User: Here is my target, the bacterial co-chaperonin GroES: MKVRPLGSRLLIKPITEEKRTEGGIVLPDTAKEKPMKAEVIAVGNIEDSDIEINVGDKVIFSKYSGTEIKIEDEDYIIIDLDDILAKIED

And here is my starting antibody Fv: VH: QVQLVESGPALVKPTQTLTLTCSFSGFSLSDETLKDSWIRQPPGKALEWLALIKDSGKKFYSSSLKTRLTISKDTSKSQVVLTMTNMDPVDTATYYCARMYRSEDEGGRLKELWGRGTLVTVSS VL: QPVLTQPPSASGTPGQRVTISCSGSSSNFKDSRVSWYQQVPGTAPKLLIYGSNKRASGVPDRFSGSKSATSASLAISGLQSEDEADYYCAAVILGLDSSRVFGGGTKLTVL

A model of the two together, with the target as the first chain:
């Protein structure tokens, strides 16, 4: 299954590391307020946008932005370019 | 025939609130609006971006003026409104509205149409 | 510290090629795409270039744009008397509230 975003949207794959207490217990999401990281998997019609974003870029976005979808048992998000907060540099 | 017209001109006193309305006409239902913006230009000086509203409803404001600005859009009236509080004589400028959009008859090319501008004078 | 810096003036004679630069002070300018506007005195600005190098509808081929990580350039070939105007670059810079900023403008004189 291939997903191509429409309009100024991106398909991103979240990069989430679980926080654990000693003993391996996963902390609830309510303890997290940080923006989320993701990799750009596909881009829509963004050639006219003010910001250059390419497939493979690592980005930061607000956790509750966009629409979650599953593709072949993996979690993805369709998100508007406007909800991208930053690009991550290596 | 697409058109943008700013309300005005206006003469306001210091500390008063400015309200500007941009009226849009002639756009087709097939036109894809991307964003509507307000920009000002003091006499003889550079352009200064103030605010924009995306078709999604998301709003962005000039960081230096953010506490004084509000932008809103009323699609039923085909209007975009800018409110700017606590006006000062340094805010005297020509105020423009602009729309960025795509039209089918332009092959999907991006266009940006500006109004003719409206002079806002803040007296001392 | 202006976010986008342009030379205050430029000049050329008819038929020549002129360039106008726009330098970004932020390291995040490398991710920006630049727009260019022409403003004939007494009129509203007109979009010439978007996406750093794409011409807006109705803009002649003699206008072109380019961009590097730290600067952008507007080139006007075959200069004509009607090209006498003010030219502004504009960009959105990540990390600056993602708001659009304009350069200070360049007054182009056709001699």
């Amino acid at each position: 299954m291939k997903v191509r975003p429409l309009g100024s949207r991106l398909l991103i794959k979240p990069i989430t590391e679980e926080k654990r207490t000693e003993g391996g217990i996963v902390l609830p999401d309510t303890a997290k307020e940080k923006p989320m990281k993701a990799e750009v998997i596909a881009v829509g019609n963004i050639e006219d946008s003010d910001i250059e974003i390419n497939v493979g870029d690592k980005v930061i976005f607000s956790k509750y932005s966009g629409t979650e979808i599953k593709i072949e048992d993996e979690d993805y998000i369709i998100i508007d370019l406007d909800d991208i907060l930053a690009k991550i540099e290596d | 025939q697409v058109q943008l017209v700013e309300s005005g001109p206006a003469l306001v006193k210091p500390t008063q609130t400015l309200t500007l309305t941009c009226s849009f006409s002639g756009f087709s239902l097939s036109d894809e609006t991307l964003k509507d913006s307000w920009i000002r230009q003091p006499p003889g000086k550079a352009l200064e971006w103030l605010a924009l509203i995306k078709d999604s409803g998301k709003k962005f404001y000039s960081s230096s003026l953010k506490t004084r600005l509000t932008i809103s859009k009323d699609t039923s009236k085909s209007q975009v409104v800018l409110t700017m509080t606590n006006m000062d004589p340094v805010d005297t400028a020509t105020y423009y509205c602009a729309r960025m959009y795509r039209s089918e008859d332009e092959g999907g090319r991006l266009k940006e149409l500006w109004g003719r501008g409206t002079l806002v004078t803040v007296s001392s | 510290q202006p976010v986008l810096t342009q030379p205050p003036s430029a000049s050329g004679t008819p038929g020549q090629r002129v360039t106008i630069s726009c330098s970004g002070s932020s390291s995040n300018f490398k991710d920006s795409r630049v727009s260019w506007y022409q403003q004939v005195p007494g009129t509203a600005p007109k979009l010439l270039i978007y996406g750093s190098n794409k011409r807006a509808s109705g803009v002649p081929d003699r206008f072109s744009g380019s961009k590097s990580a730290t600067s952008a350039s507007l080139a006007i070939s075959g200069l004509q008397s009607e090209d006498e105007a003010d030219y502004y670059c504009a960009a959105v810079i990540l990390g600056l509230d993602s708001s659009r900023v304009f350069g200070g403008g360049t007054k182009l004189t056709v001699l």

Where does it sit?

Reply: On an acidic surface formed by the GroES loop from Ile46 to Glu52 and the stretch from Leu81 to Glu89. Every structure and outcome here is a computed prediction, with no measurement behind it. Numbering runs sequentially along each chain. Antibody residues are marked heavy or light, and unmarked ones belong to GroES.

User: In CDR-L1, light Asp31 forms a salt bridge with Lys87, while light Arg33 hydrogen-bonds to the backbone of Ile46, Glu47, Ser49 and Asp50. I'm planning light Asp31Gln with light Arg33Gln. What happens to binding?

Reply: Predicted binding drops sharply, and no reliable pose emerges. Both charges disappear, and either loss could matter.

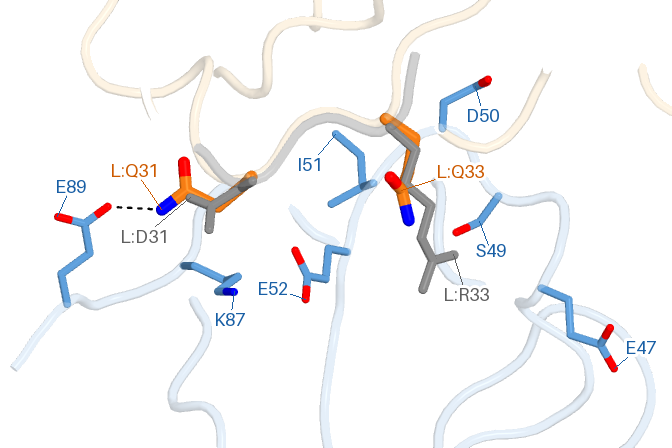
Light Asp31Gln and Arg33Gln near Asp50, Glu52 and Lys87, with old side chains gray, new ones orange and target residues blue. Here and below, any dashes link polar atoms that lie close in one sampled model; the text follows the consensus of the predictions, so the two can differ.

User: Heavy Leu110 in CDR-H3 rests against Asp48. With heavy Leu110Phe and light Arg33Tyr, is binding tightened or loosened?

Reply: Greatly loosened, by the prediction, with no dependable placement. Aromatic rings probably substitute poorly for arginine along an acidic loop.

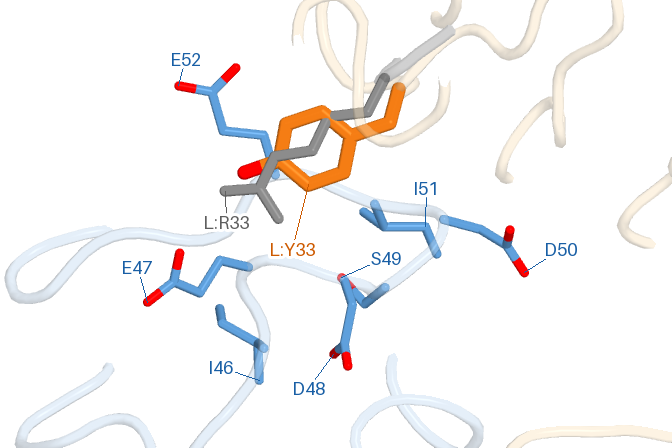
Light Arg33Tyr beside the Ile46 to Glu52 loop.

User: Imagine changing that CDR-L1 pair to light Asp31Phe and light Arg33Gly. How would affinity compare?

Reply: Much lower predicted affinity, and the pose is unresolved. Glycine has no side chain to offer the loop, and phenylalanine cannot pair with Lys87.

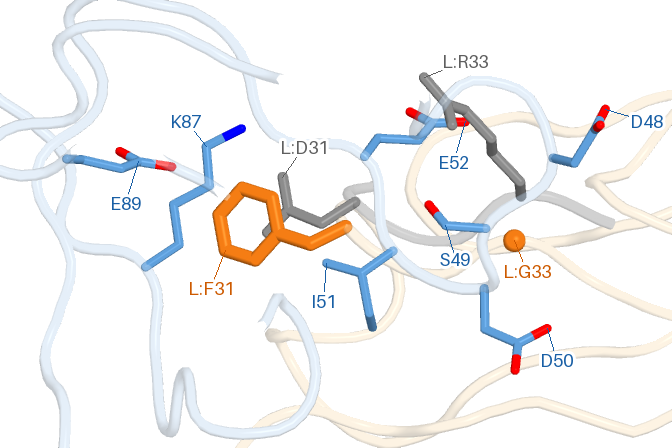
Light Asp31Phe and Arg33Gly near Asp50, Glu52 and Lys87.

User: Light Tyr50, in the framework, lies against Asp48, and light Arg100 in CDR-L3 pairs with Asp50. Good or bad for binding: light Tyr50Asn with light Arg100Pro?

Reply: Neither, as modelled, so the working design stays. The asparagine grazes Asp48 and the proline makes no lasting contact. New salt bridges may compensate, from heavy Arg102 to Glu47 and light Arg33 to Glu52.

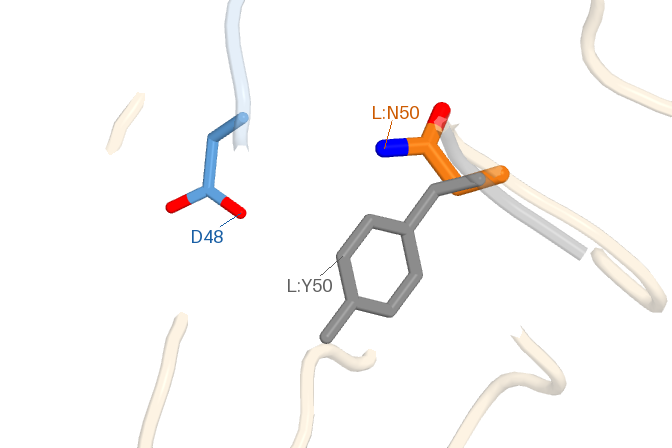
Light Tyr50Asn beside Asp48.

User: Light Ser32 only brushes Asp50 and Ile51. What happens with light Ser32Arg plus light Arg33Ser, which takes away the arginine along the loop?

Reply: Predicted binding falls steeply, leaving no trustworthy pose. The net charge is unchanged, which suggests that the arginine's exact position matters.

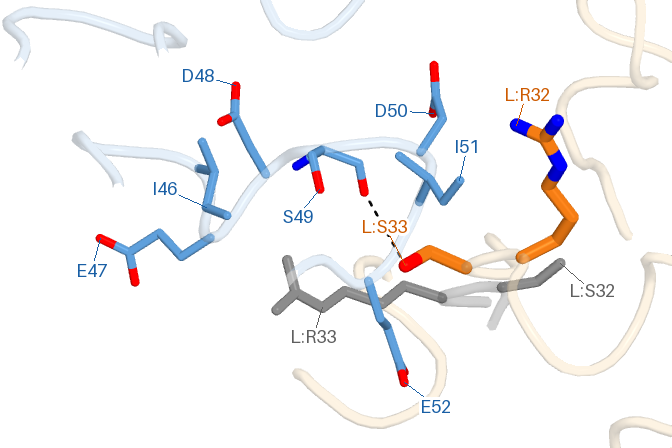
Light Ser32Arg and Arg33Ser along the Ile46 to Glu52 loop.

User: Do light Asp31Asn and light Arg100Glu, replacing partners of Lys87 and Asp50, tighten or loosen binding?

Reply: They are predicted to loosen it. The asparagine keeps a backbone bond to Glu52 but trades the Lys87 salt bridge for a hydrogen bond. The glutamate finds no stable partner, and its negative charge may be unwelcome near Asp50.

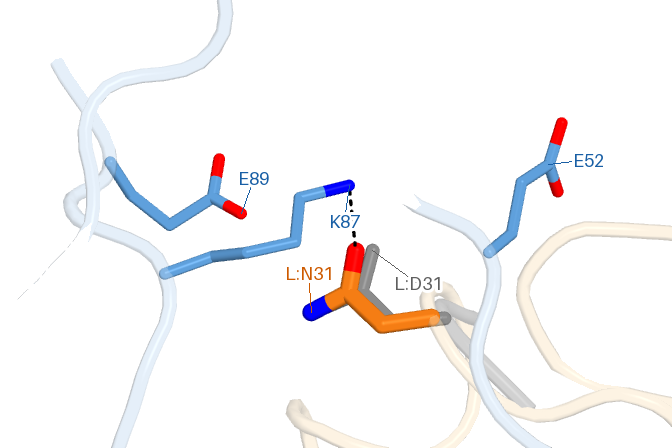
Light Asp31Asn with Glu52, Lys87 and Glu89.

User: Heavy Lys58 in CDR-H2 touches Asp82 and pairs with Asp83. How would a variant with heavy Lys58Arg, plus heavy Leu110Lys at Asp48, compare?

Reply: Higher predicted affinity, making it the working design. The arginine keeps Asp83 but releases Asp82. The lysine still rests on Asp48 and adds a hydrogen bond to its backbone. Extra positive charge plausibly helps, though the mutations can't be judged separately.

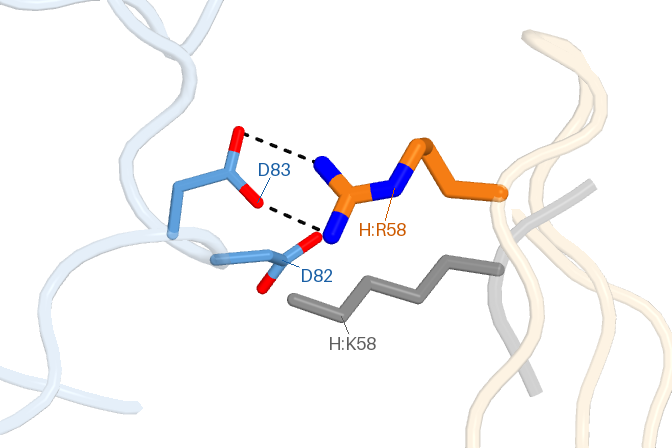
Heavy Lys58Arg with Asp82 and Asp83.

User: Light Lys54 in CDR-L2 pairs with Asp48, and light Gly95 in CDR-L3 skims Leu85. Good or bad: light Lys54Asn with light Gly95Thr?

Reply: Bad, according to the prediction. The threonine gains a backbone bond to Leu85 and heavy Lys110 pairs with Asp48, but the asparagine hardly reaches Glu47 or Asp48. The lost charge may outweigh those gains.

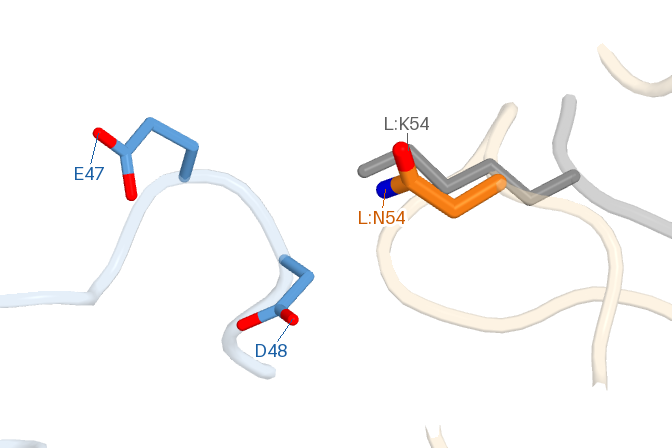
Light Lys54Asn near Glu47 and Asp48.

User: I'm planning light Arg33Ser on the acidic loop, now with light Gly95Pro by Leu85. What happens?

Reply: Computed binding decreases greatly, without a credible pose. Serine is likely too short to replace the arginine's bonds, and proline may also strain CDR-L3.

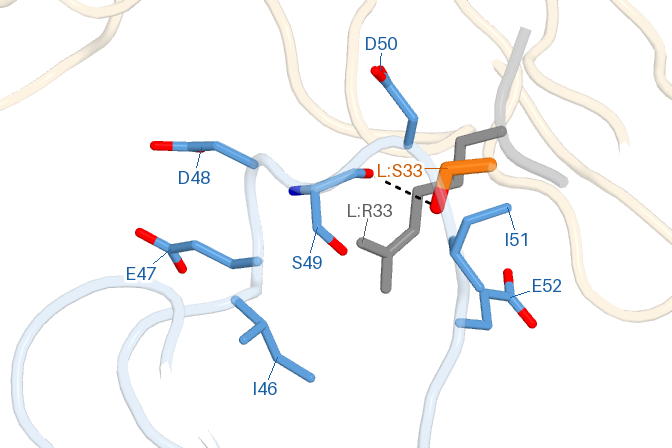
Light Arg33Ser beside the Ile46 to Glu52 loop.

User: Heavy Lys35 in CDR-H1 pairs with Asp50. With heavy Lys35Val, and light Tyr50Leu at Asp48, is binding tighter or looser?

Reply: Looser, in the model. The leucine still lies against Asp48 while the valine loses touch with GroES, so the missing salt bridge is the likelier cause.

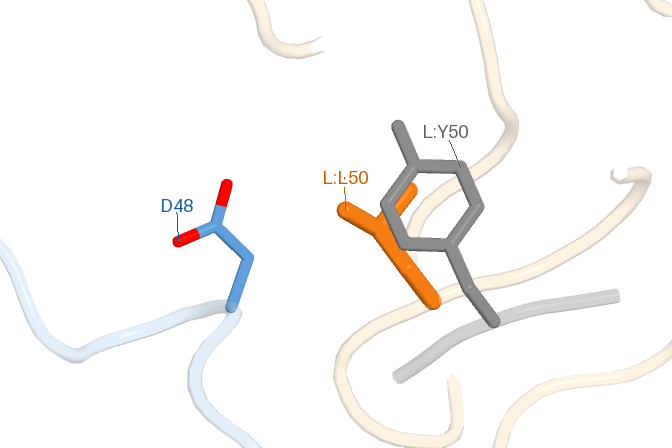
Light Tyr50Leu beside Asp48.

User: Light Val92 in CDR-L3 sits against Asp50 and Ile51. Imagine light Val92Ile with heavy Arg58Tyr, which replaces Asp83's partner. How does affinity compare?

Reply: It is predicted to be lower. The isoleucine keeps valine's contacts. The tyrosine leans on Asp82, but the Asp83 salt bridge goes, as does heavy Phe60's contact with Asp82. Packing seems a poor trade for charge here.

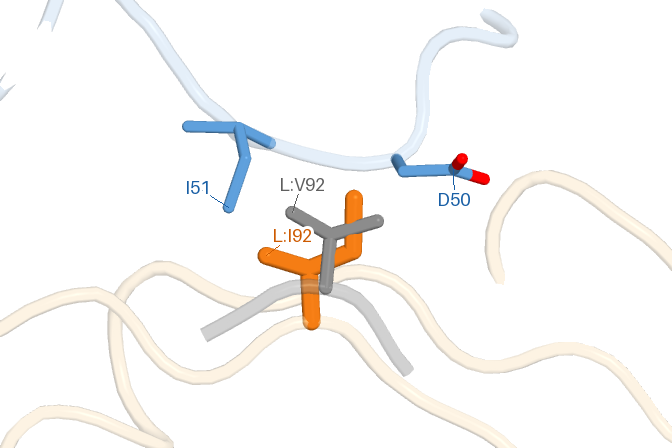
Light Val92Ile with Asp50 and Ile51.

User: Nearby, light Leu94 covers Ile51, Leu85, Ala86 and Lys87. Good or bad: light Val92Asn with light Leu94Val?

Reply: Very bad, as computed, with no settled pose. A polar residue and a shorter one may together leave hydrophobic Ile51 poorly covered.

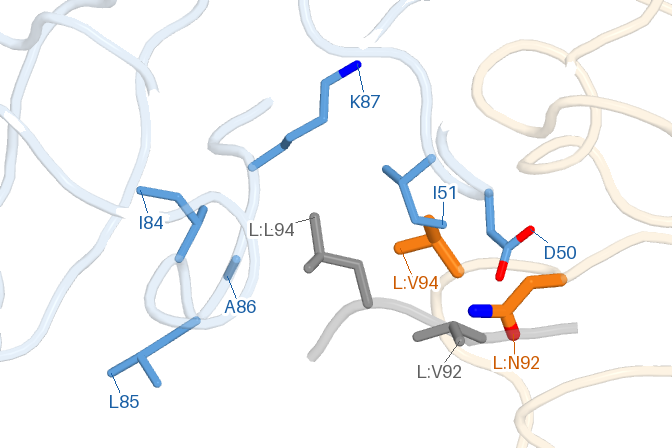
Light Val92Asn and Leu94Val near Asp50, Ile51 and Lys87.

User: Light Ser98, also in CDR-L3, just grazes Ile84 and Leu85. What happens with light Ser98Asn plus light Val92Arg at Asp50 and Ile51?

Reply: Predicted binding increases, and this becomes the working design. The arginine keeps valine's packing, forms salt bridges with Asp50 and Asp82, and hydrogen-bonds to the backbone of Leu81, Asp82 and Ile84. Heavy Lys35 also gains Asp82, and heavy Glu32 pairs with Arg9. The asparagine stays marginal, so the arginine, tying both target segments together, probably contributes more.

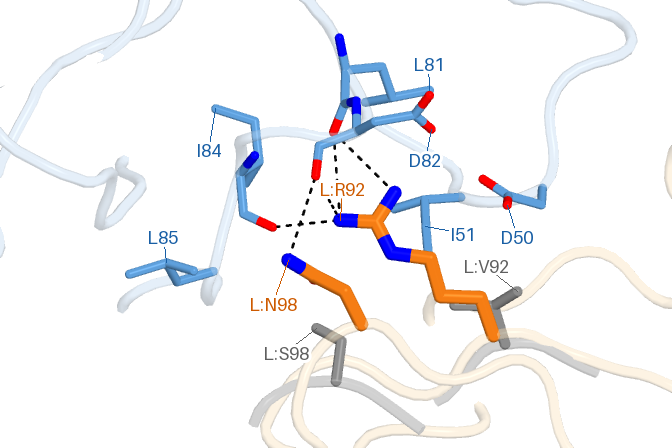
Light Val92Arg and Ser98Asn with Asp50, Ile51, Asp82 and Ile84.

User: Do light Arg33Thr and light Arg92His, replacing those arginines on either segment, tighten or loosen binding?

Reply: The prediction is far looser, with no convincing pose. Both replacements are shorter and largely uncharged, so they presumably cannot sustain the same bonds.

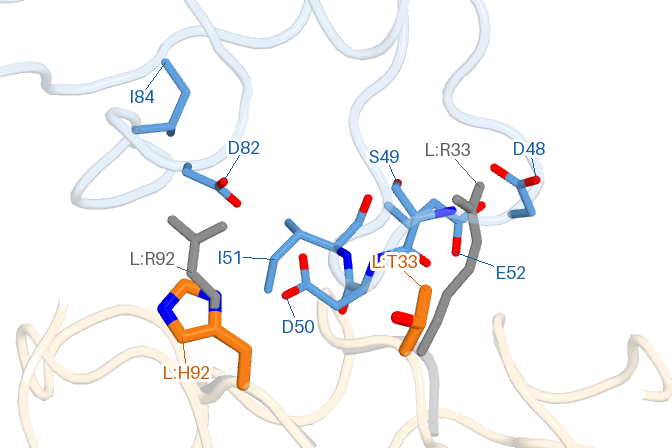
Light Arg33Thr and Arg92His, overlaid on the earlier design's pose, near Asp50, Glu52 and Asp82.

User: Heavy Asp105 in CDR-H3 has no lasting contact, and light Asn98 brushes Asp82, Ile84 and Leu85. How would heavy Asp105Ser with light Asn98Ile compare?

Reply: Higher predicted affinity, so both carry into the working design. The isoleucine settles against Asp82, while heavy Lys110 stops packing on Asp48. The serine makes no steady contact, but shedding a negative charge might ease repulsion from this acidic surface.

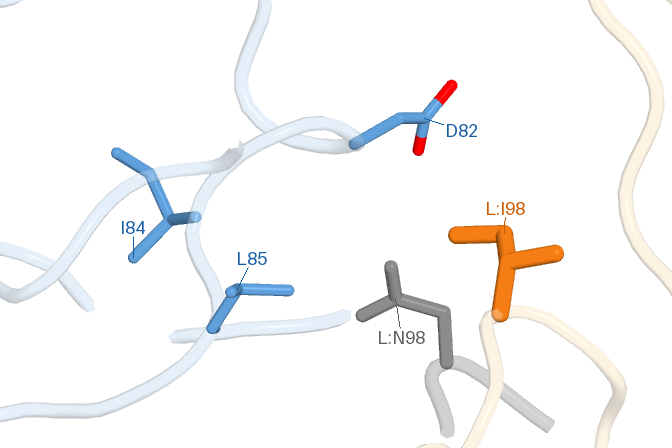
Light Asn98Ile with Asp82, Ile84 and Leu85.

User: Light Lys30 in CDR-L1 pairs with Glu89. Good or bad: light Lys30Ala with light Arg33Asn along the loop?

Reply: Very bad, the model indicates. The alanine loses Glu89. The asparagine bonds to Ser49, Asp50 and Glu52 but misses Ile46 and Glu47, and heavy Glu32 releases Arg9. Shorter reach and lost charge probably both count.

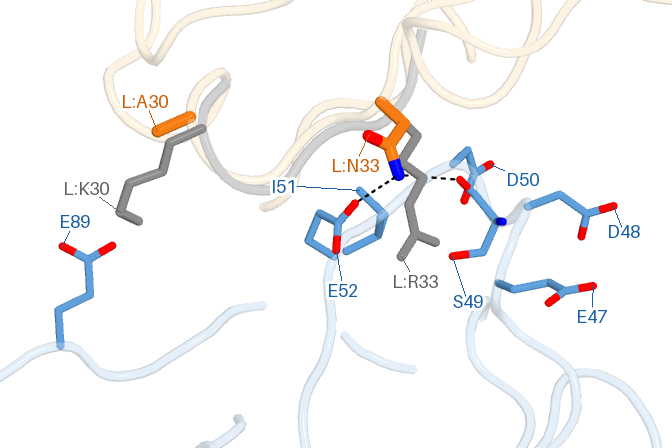
Light Lys30Ala and Arg33Asn near Glu47, Asp50, Glu52 and Glu89.

User: I'm planning heavy Arg58Gln and light Arg92Ile, replacing the partner of Asp83 and the link between Asp50 and Asp82. What happens?

Reply: Predicted binding decreases sharply, and the pose is uncertain. Neither replacement can form a salt bridge, which likely leaves those aspartates short of partners.

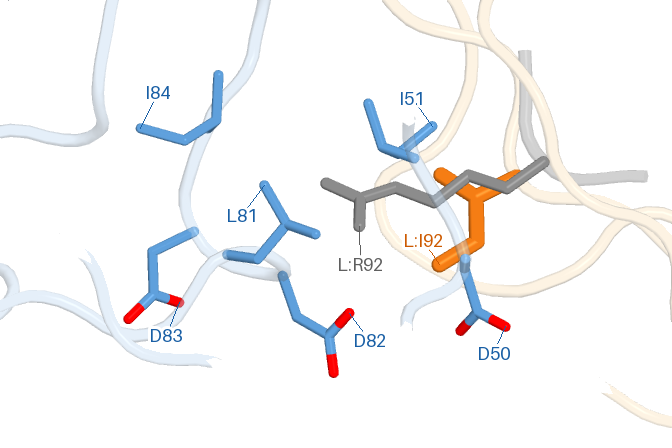
Light Arg92Ile near Asp50, Ile51 and Asp82.

User: Which design comes out best?

Reply: The one with heavy Lys58Arg, Asp105Ser and Leu110Lys, and light Val92Arg and Ser98Ile. Its modelled interface is confident, and it is predicted to bind far better than the start.

Its sequence is: VH: QVQLVESGPALVKPTQTLTLTCSFSGFSLSDETLKDSWIRQPPGKALEWLALIKDSGRKFYSSSLKTRLTISKDTSKSQVVLTMTNMDPVDTATYYCARMYRSESEGGRKKELWGRGTLVTVSS VL: QPVLTQPPSASGTPGQRVTISCSGSSSNFKDSRVSWYQQVPGTAPKLLIYGSNKRASGVPDRFSGSKSATSASLAISGLQSEDEADYYCAARILGLDISRVFGGGTKLTVL

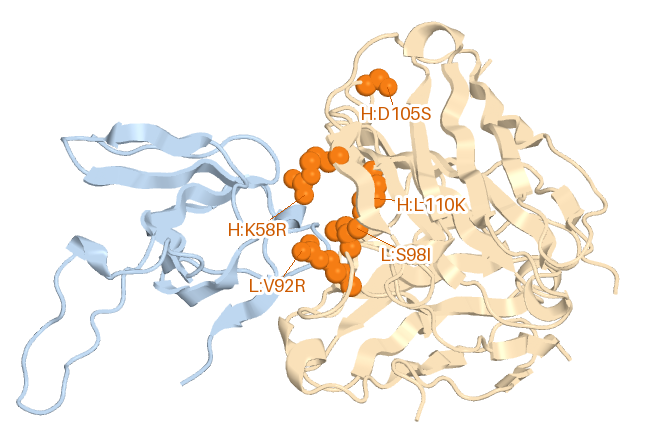
The final complex, with GroES pale blue, the antibody pale orange and side chains that differ from the start as orange spheres.

User: So what does this target want from a binder?

Reply: The predictions favor long, positive side chains that reach both carboxylates and backbone. Light Arg33 follows the acidic loop, and every variant replacing it fares far worse, though always alongside another mutation. Light Arg92 links Asp50 to Asp82. Around them, heavy Lys35 and Lys54 meet Asp82, heavy Arg58 meets Asp83, heavy Arg102 meets Asp48, and light Lys30 meets Glu89.

Acidic residues fit opposite the target's basic ones, with light Asp31 at Lys87 and heavy Glu32 at Arg9. Hydrophobic side chains suit light Leu94, over Ile51 and Ala86, and light Ile98, against Asp82. Light Tyr50 and Arg100 appear more negotiable.

The predictions argue against swapping the central positive residues for short, neutral or aromatic ones, shifting light Arg33's charge next door, or adding negative charge near the acidic loop.